Mutational analysis of a minibinder against a nucleotidyl transferase domain protein

The target was a polymerase nucleotidyl transferase domain-containing protein from unclassified Bacteroidota. Its site combined a helical surface of aromatic, aliphatic and charged residues with a neighbouring strand and loops.

Target sequence: MLNKQKIFQILLSNNENLKEFGIKKIGLFGSFTRNEQTTNSDIDFLIEFLPGRKTFDNYMDLYFYLKTLFNKEIDLKTVKSLPLNRNFTKTVLNEVEYATL

Starting 70-residue minibinder: QRRSSSRYRPFSPEALEAVRQARREKRARGIDPGDAIDALKSYREDGRRVYEFVKVLESGRVVVIIVVVN

Modelled complex:
């Protein structure tokens, strides 16, 4: 079964491809980070793009790249999209683990 | 051609056009989501693929665009 360690291994193995999307940071949060995932769990990524790289086409291309890479449903979020409800956002930011690309 | 890497599959032309149409409809109603996306997920519902796009405007208002692809 896919887990946090395998996700990071796959991300690191594909770091050059990921860098071509203009990714500054890619982090994992949610059930996979807490080791609470099930077979049907979505993978929750927190992404930060380099300046000028957060465009519709690039976001879509990255989304489908990750979905194909992991063969799972993907929730691809940025910090800006996190709700202004500080508790949820604090929880995400406290648990997020970033890949070193 | 697109500058995106050829090592992955782009989404279907139908999905792209459906998203573009949904964005045009928002603009026609005075809600312009712009070019950037702040969150994206998809899932299946009733045998159809659903894409949920989120854009947070400068005002702090949130635009959600839901696209269903057959």
């Amino acid at each position: 079964m896919l887990n946090k360690q395998k996700i990071f291994q796959i991300l690191l193995s594909n770091n050059e491809n990921l860098k071509e999307f203009g990714i500054k940071k890619i982090g994992l949060f949610g059930s996979f980070t807490r080791n609470e995932q099930t077979t049907n769990s979505d993978i929750d990524f927190l992404i930060e793009f380099l300046p000028g790289r957060k465009t519709f086409d690039n976001y879509m291309d990255l989304y489908f790249y990750l979905k194909t890479l992991f063969n799972k449903e993907i929730d691809l979020k940025t910090v800006k999209s996190l709700p202004l409800n500080r508790n949820f956002t604090k929880t995400v930011l406290n648990e997020v683990e970033y890949a070193t690309l | 051609q697109r500058r995106s890497s050829s090592r992955y599959r782009p989404f279907s032309p139908e999905a792209l056009e459906a998203v573009r149409q949904a964005r045009r409809e928002k603009r026609a109603r005075g809600i312009d989501p712009g070019d950037a996306i702040d969150a994206l997920k998809s899932y299946r519902e009733d045998g159809r693929r659903v894409y949920e796009f989120v854009k947070v405007l400068e005002s702090g208002r949130v635009v959600v665009i839901i696209v269903v692809v057959n």

All structures and outcomes were computed predictions, and none was confirmed by experiment.

In the starting design, the binder's first strand paired with the target strand through backbone hydrogen bonds, from binder Asp38 and Leu40 to target Thr78 and Leu76. The binder's first helix and second strand together met target Phe56, Met60 and Phe64. Each variant was made from the baseline, the best design up to that point, and compared with it. All mutations were in the binder.

S5Y scored above the starting design and became the baseline. Ser5, in the binder's N-terminal loop, had made no stable contact, whereas tyrosine lay against target Asn17, Phe21 and Tyr65 and hydrogen-bonded to Glu20. A large ring with a polar tip probably suited this mixed surface.

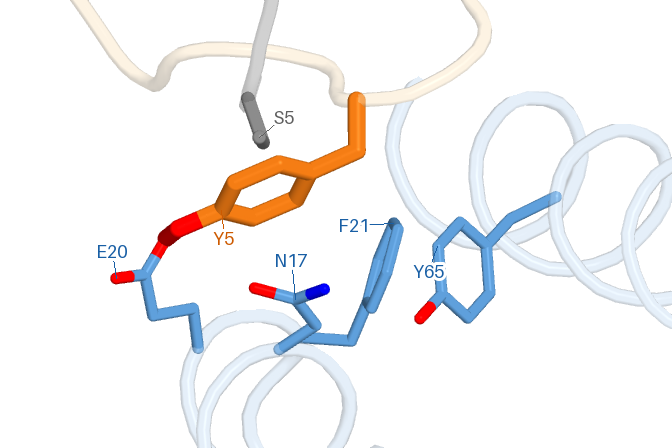
S5Y is shown with the old side chain in gray, the new one in orange, and target Asn17, Glu20, Phe21 and Tyr65 in blue. The close-ups each come from a single predicted structure, whose polar contacts are dashed; the discussion ignores those that don't recur across predictions.

S4N ranked level with the baseline and was not kept. Binder Ser4 had only grazed target Asp61, and asparagine found no lasting partner, consistent with a loop position that contributed little.

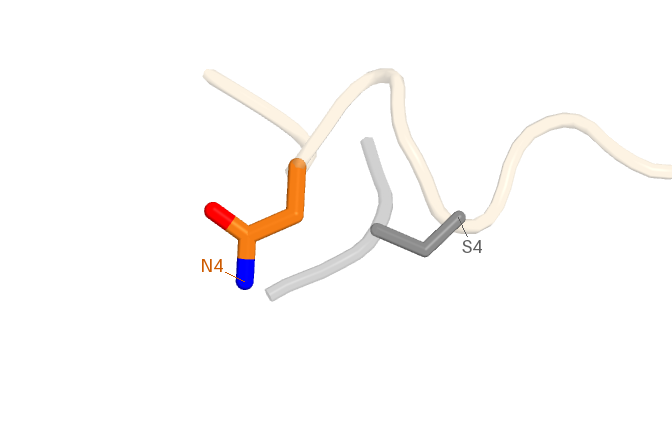
S4N is shown with the old binder superimposed on the new pose.

S4N+R9I+L57D scored far below the baseline. The binder could not be placed reliably, so its new contacts were unknown. Neither Arg9 in its loop nor Leu57 in its second strand had steadily touched the target, leaving the loss unexplained.

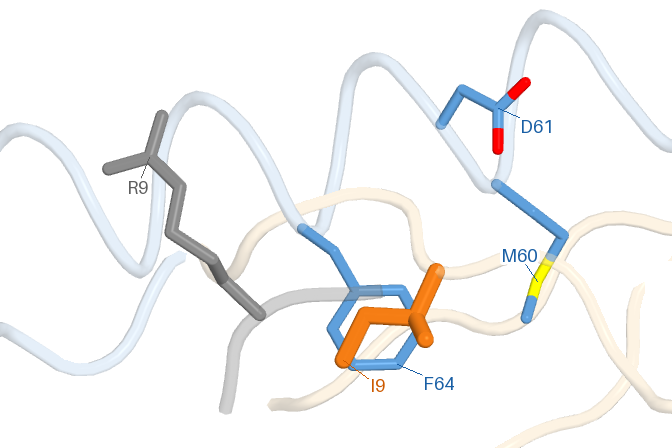
R9I is shown near target Met60, Asp61 and Phe64, with the variant superimposed on the earlier pose.

R2P+R9I+I37P was predicted to be harmless but brought no gain, and the baseline stood. Binder Pro2 and Ile9 had no persistent contacts. Pro37, in the loop before the first strand, kept isoleucine's contacts with target Phe56 and Tyr59 and added a backbone hydrogen bond to Lys54.

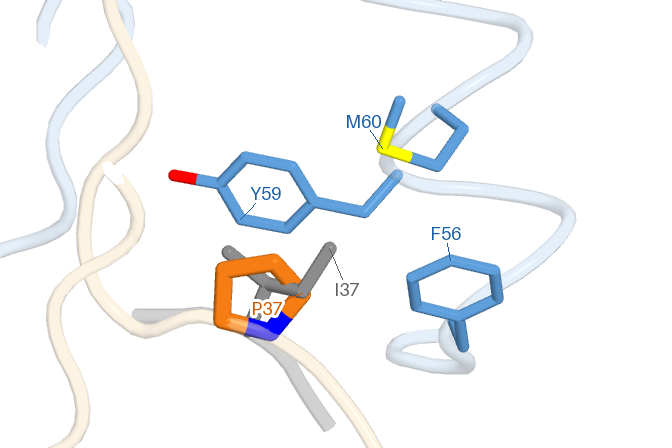
I37P is shown with target Phe56, Tyr59 and Met60.

Y51H was expected to reduce affinity sharply. Tyr51, on the binder's second strand, had rested against target Phe64, and the variant had no dependable pose. The smaller, more polar histidine ring may have covered this aromatic surface poorly.

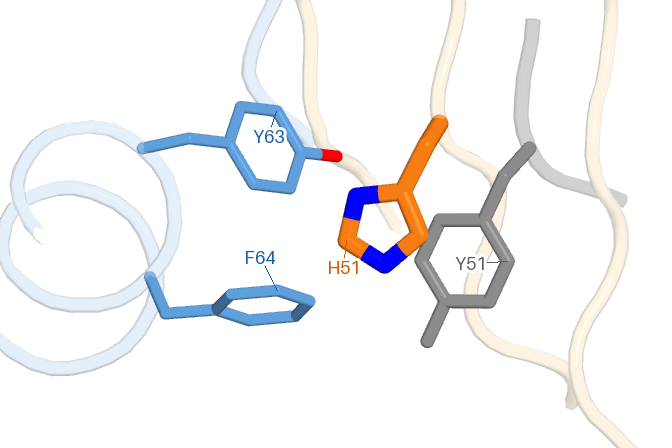
Y51H is overlaid on the earlier pose beside target Tyr63 and Phe64.

R2P alone ranked far higher and was carried forward. Binder Arg2 had brushed target Glu20, while proline made no stable contact. Elsewhere, the binder's helix gained contacts from Ala15, Val19 and Ala22 to target Phe64, Met60 and Phe56, respectively, although binder Asp35, Leu40 and Ser42 lost interactions. The benefit therefore seemed indirect, perhaps reflecting a better seated helix. Its earlier companions, R9I and I37P, had apparently masked it.

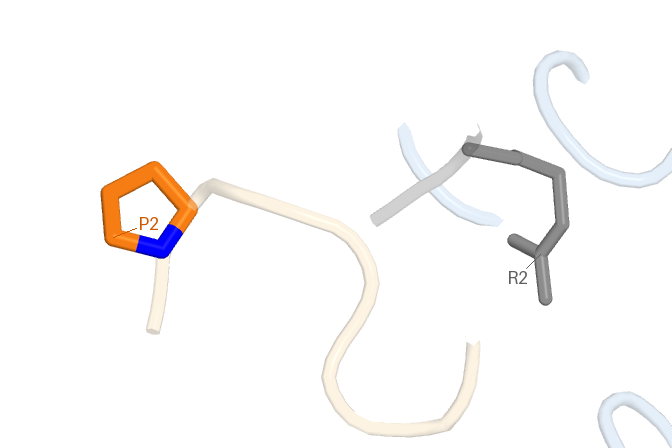
R2P is shown with the old binder superimposed on the new pose.

A15G was predicted to be very harmful. The methyl group of binder Ala15 had touched target Phe64, and with glycine the binding arrangement became uncertain. Glycine both removes that group and tends to destabilize helices, and either effect could have contributed.

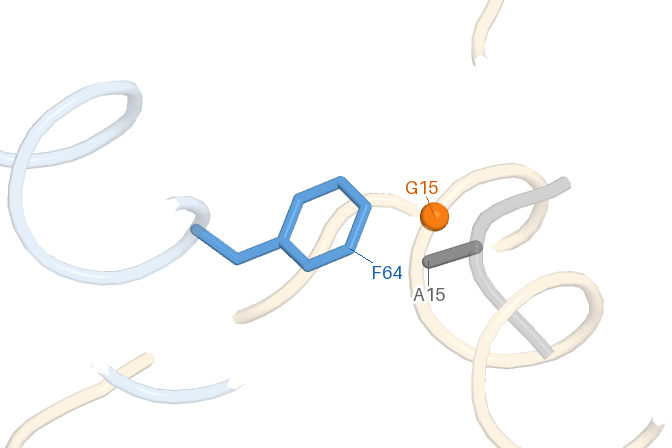
A15G is shown with target Phe64.

D35E left the ranking essentially unchanged and was not adopted. Both acidic residues made only glancing contact with target Phe56 from this loop position, so the extra length appeared to offer nothing.

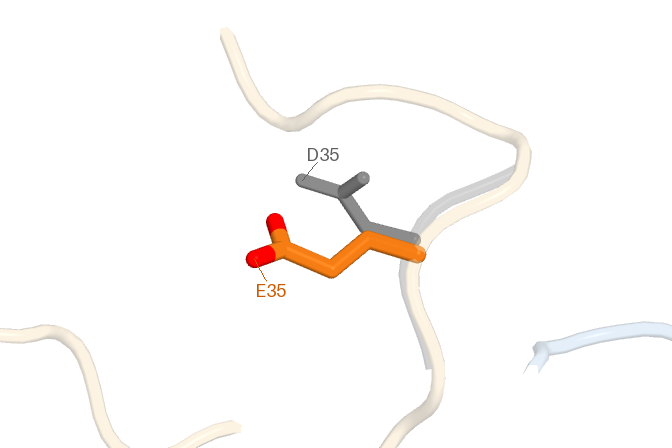
D35E is shown in close-up.

A39L ranked far lower than the baseline. Binder Ala39 had sat against target Lys77, between the residues that paired with the target strand. No reliable complex emerged with leucine, whose bulk may have obstructed that close backbone approach.

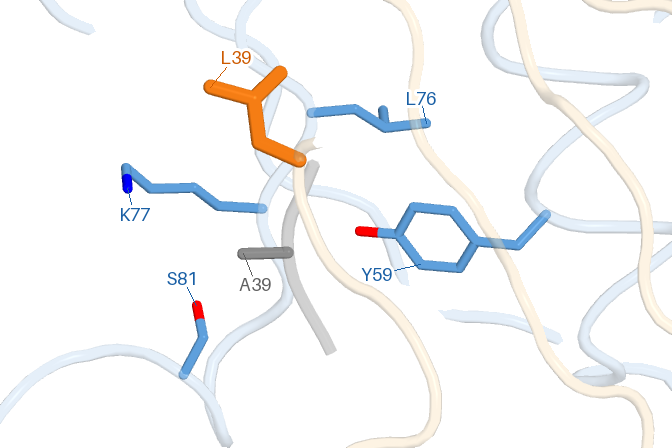
A39L is overlaid on the earlier pose with target Tyr59, Leu76, Lys77 and Ser81.

A18V+G34D+I37P was expected to enhance affinity and became the baseline. In the binder's helix, Val18 lightly touched target Met60, where alanine had made no stable contact. In the following loop, Asp34 preserved glycine's backbone hydrogen bond with target Phe56, while Pro37 kept contact with target Tyr59 but lost it with Phe56. Binder Lys26 and Ala36 gained contacts with target Phe56 and Tyr59, respectively, and binder Ser42 hydrogen-bonded to target Glu73, though binder Asp38 lost its bond to target Tyr59. Replacing glycine and adding proline may have stiffened the loop, but no single mutation could be credited.

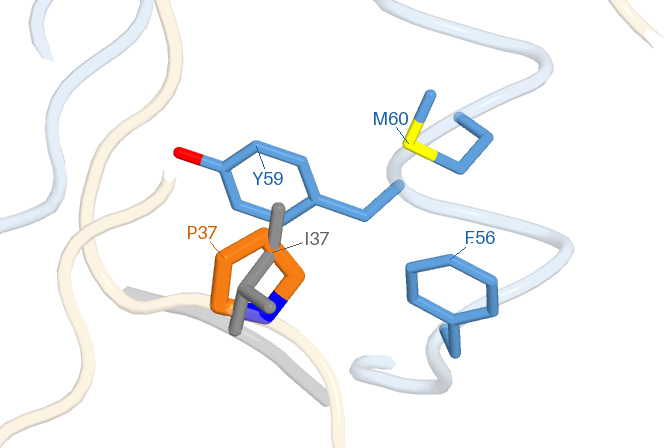
I37P is shown beside target Phe56, Tyr59 and Met60.

R23M+L40I+R49E scored far below this baseline. Binder Met23, in the helix, still touched target Phe56 but lacked arginine's salt bridge to Asp57. Binder Ile40 preserved strand pairing while exchanging contact with target Met60 for Tyr59. On the second strand, binder Glu49 formed a salt bridge with target Lys67 but faced the like charge of Glu73, reversing arginine's situation. The helix contacts gained with R2P also disappeared. Poorer coverage of target Met60 may have mattered, and a new salt bridge from binder Arg20 to target Asp57 did not rescue the variant.

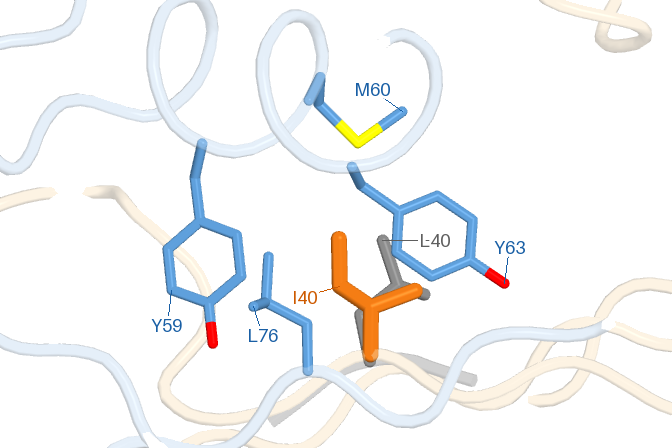
L40I is shown with target Tyr59, Met60, Tyr63 and Leu76.

For R9L+V19F+K26E, the prediction was a large loss of affinity. Binder Arg9 had by now formed a salt bridge with target Asp61, whereas leucine lay against target Tyr65 and Thr68, and binder Arg3 took over the bridge. In the helix, Phe19 retained valine's contact with target Met60 but not Phe56, while binder Glu26 still touched Phe56. The larger ring may have fitted poorly, or the lost positive charge may have mattered near the acidic target helix; the effects were not separated.

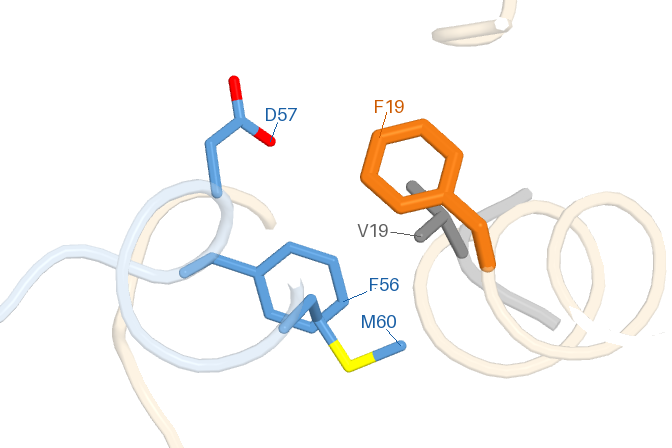
V19F is shown with target Phe56, Asp57 and Met60.

R23Q+L40K+Y43K ranked far lower, and its placement was unresolved. Glutamine could not reproduce the salt bridge from binder Arg23 to target Asp57, and lysine introduced a charge where binder Leu40 had met target Met60 and Tyr63. These seemed likelier causes than replacing binder Tyr43, which had only skimmed target Glu73.

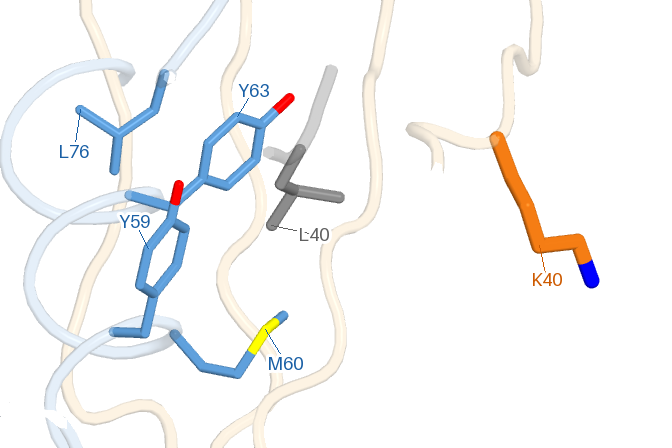
L40K is overlaid on the earlier pose with target Tyr59, Met60, Tyr63 and Leu76.

K26D+A39P+E58K was predicted to be strongly harmful and gave no trustworthy pose. Binder Lys26 and Ala39 had contacted target Phe56 and Lys77, respectively, while binder Glu58, in a loop, had no regular partner. Proline could have distorted the paired strand, and aspartate lacks lysine's long aliphatic stem, but neither change was tested alone.

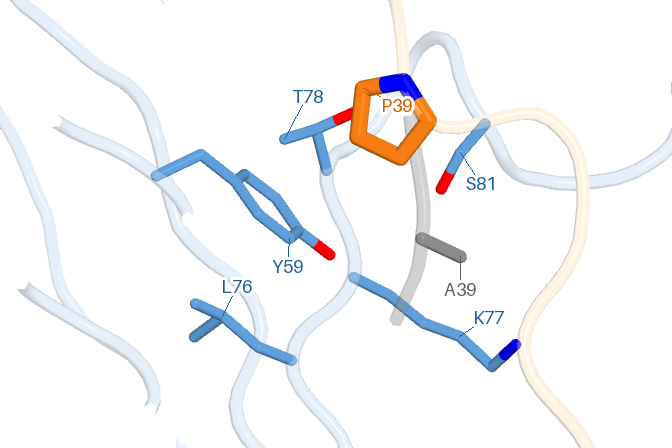
A39P is shown with target Tyr59, Leu76, Lys77, Thr78 and Ser81.

R3K scored about the same as the baseline, which was retained. The exchange preserved positive charge in the binder's N-terminal loop, and neither side chain engaged the target consistently.

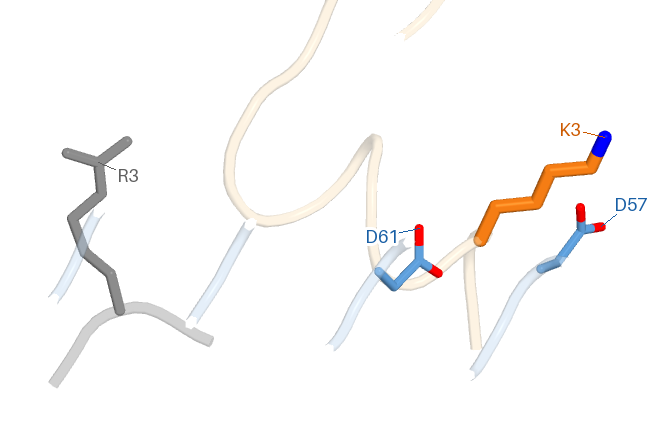
R3K is shown near target Asp57 and Asp61, with the old binder superimposed on the new pose.

V19I+A22K+F53K was expected to reduce affinity greatly. Binder Val19 and Ala22 in the helix and Phe53 in the second strand had together covered target Phe56 and Met60. The variant could not be positioned with confidence, plausibly because the lysines brought charge into this hydrophobic cluster.

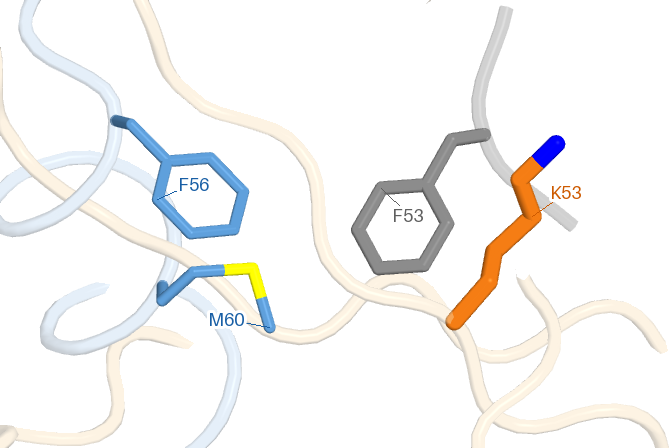
F53K is overlaid on the earlier pose with target Phe56 and Met60.

Y51Q fell far below the baseline. Binder Tyr51 had lain against target Tyr63 and Phe64, and glutamine, like histidine, yielded no well-defined complex. Both replacements can form hydrogen bonds, which suggested that the position depended on tyrosine's broad, largely nonpolar ring.

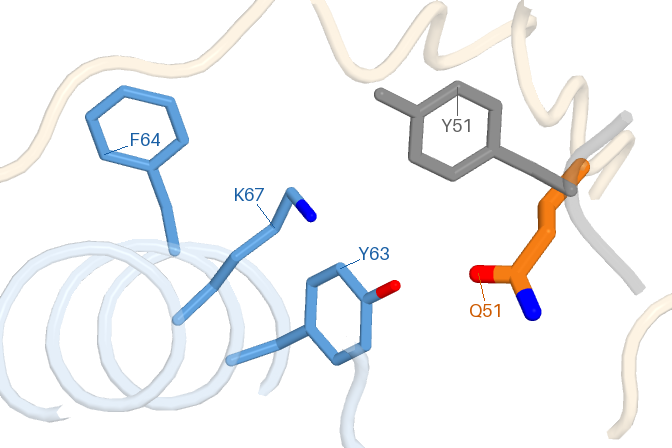
Y51Q is shown with target Tyr63, Phe64 and Lys67.

Y43S was predicted to be harmless, without displacing the baseline. Tyrosine and serine both made marginal contact with target Glu73 from the first strand, so this ring appeared dispensable.

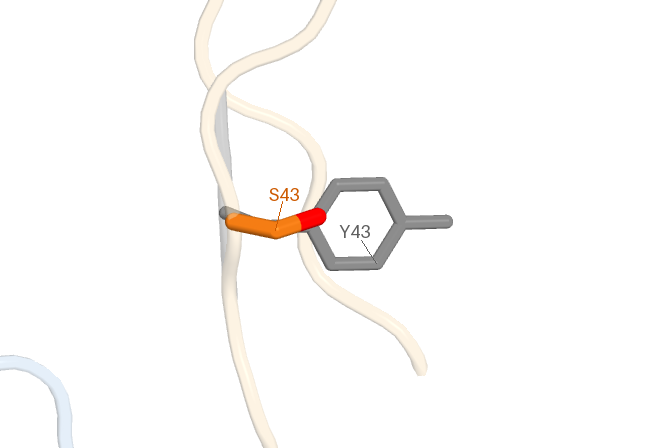
Y43S is shown in close-up.

The best design overall carried R2P+S5Y+A18V+G34D+I37P. It ranked far above the starting design, and its interface was predicted with confidence.

Final sequence: QPRSYSRYRPFSPEALEVVRQARREKRARGIDPDDAPDALKSYREDGRRVYEFVKVLESGRVVVIIVVVN

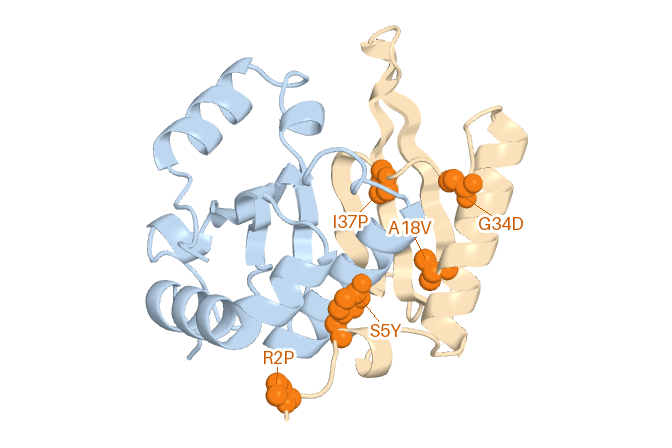
The final complex is shown with the target in pale blue, the binder in pale orange and the side chains that differ from the start as orange spheres.

Taken together, the predictions favored a binder that paired with the target strand while covering the hydrophobic helical surface beside it. Binder Asp38 and Leu40 supplied the backbone pairing, with a small alanine between them; the acidic side chain met target Lys54, and the nonpolar one met target Met60 and Tyr63. Binder Tyr51 provided the large ring preferred against target Tyr63 and Phe64. Compact nonpolar residues at binder positions 15, 19 and 22, together with Phe53, covered target Phe56, Met60 and Phe64, while binder Arg9 and Arg23 complemented target Asp61 and Asp57. In the N-terminal loop, the predictions favored Tyr5 against target Phe21 and, apparently indirectly, Pro2.

Binder positions 3, 4, 35 and 43 tolerated the substitutions tried. The predictions disfavored glycine at 15, leucine at 39, and smaller polar residues at 51. Evidence from combined mutations, and thus less certain, also argued against proline in the paired strand and charge at positions 22, 40 and 53.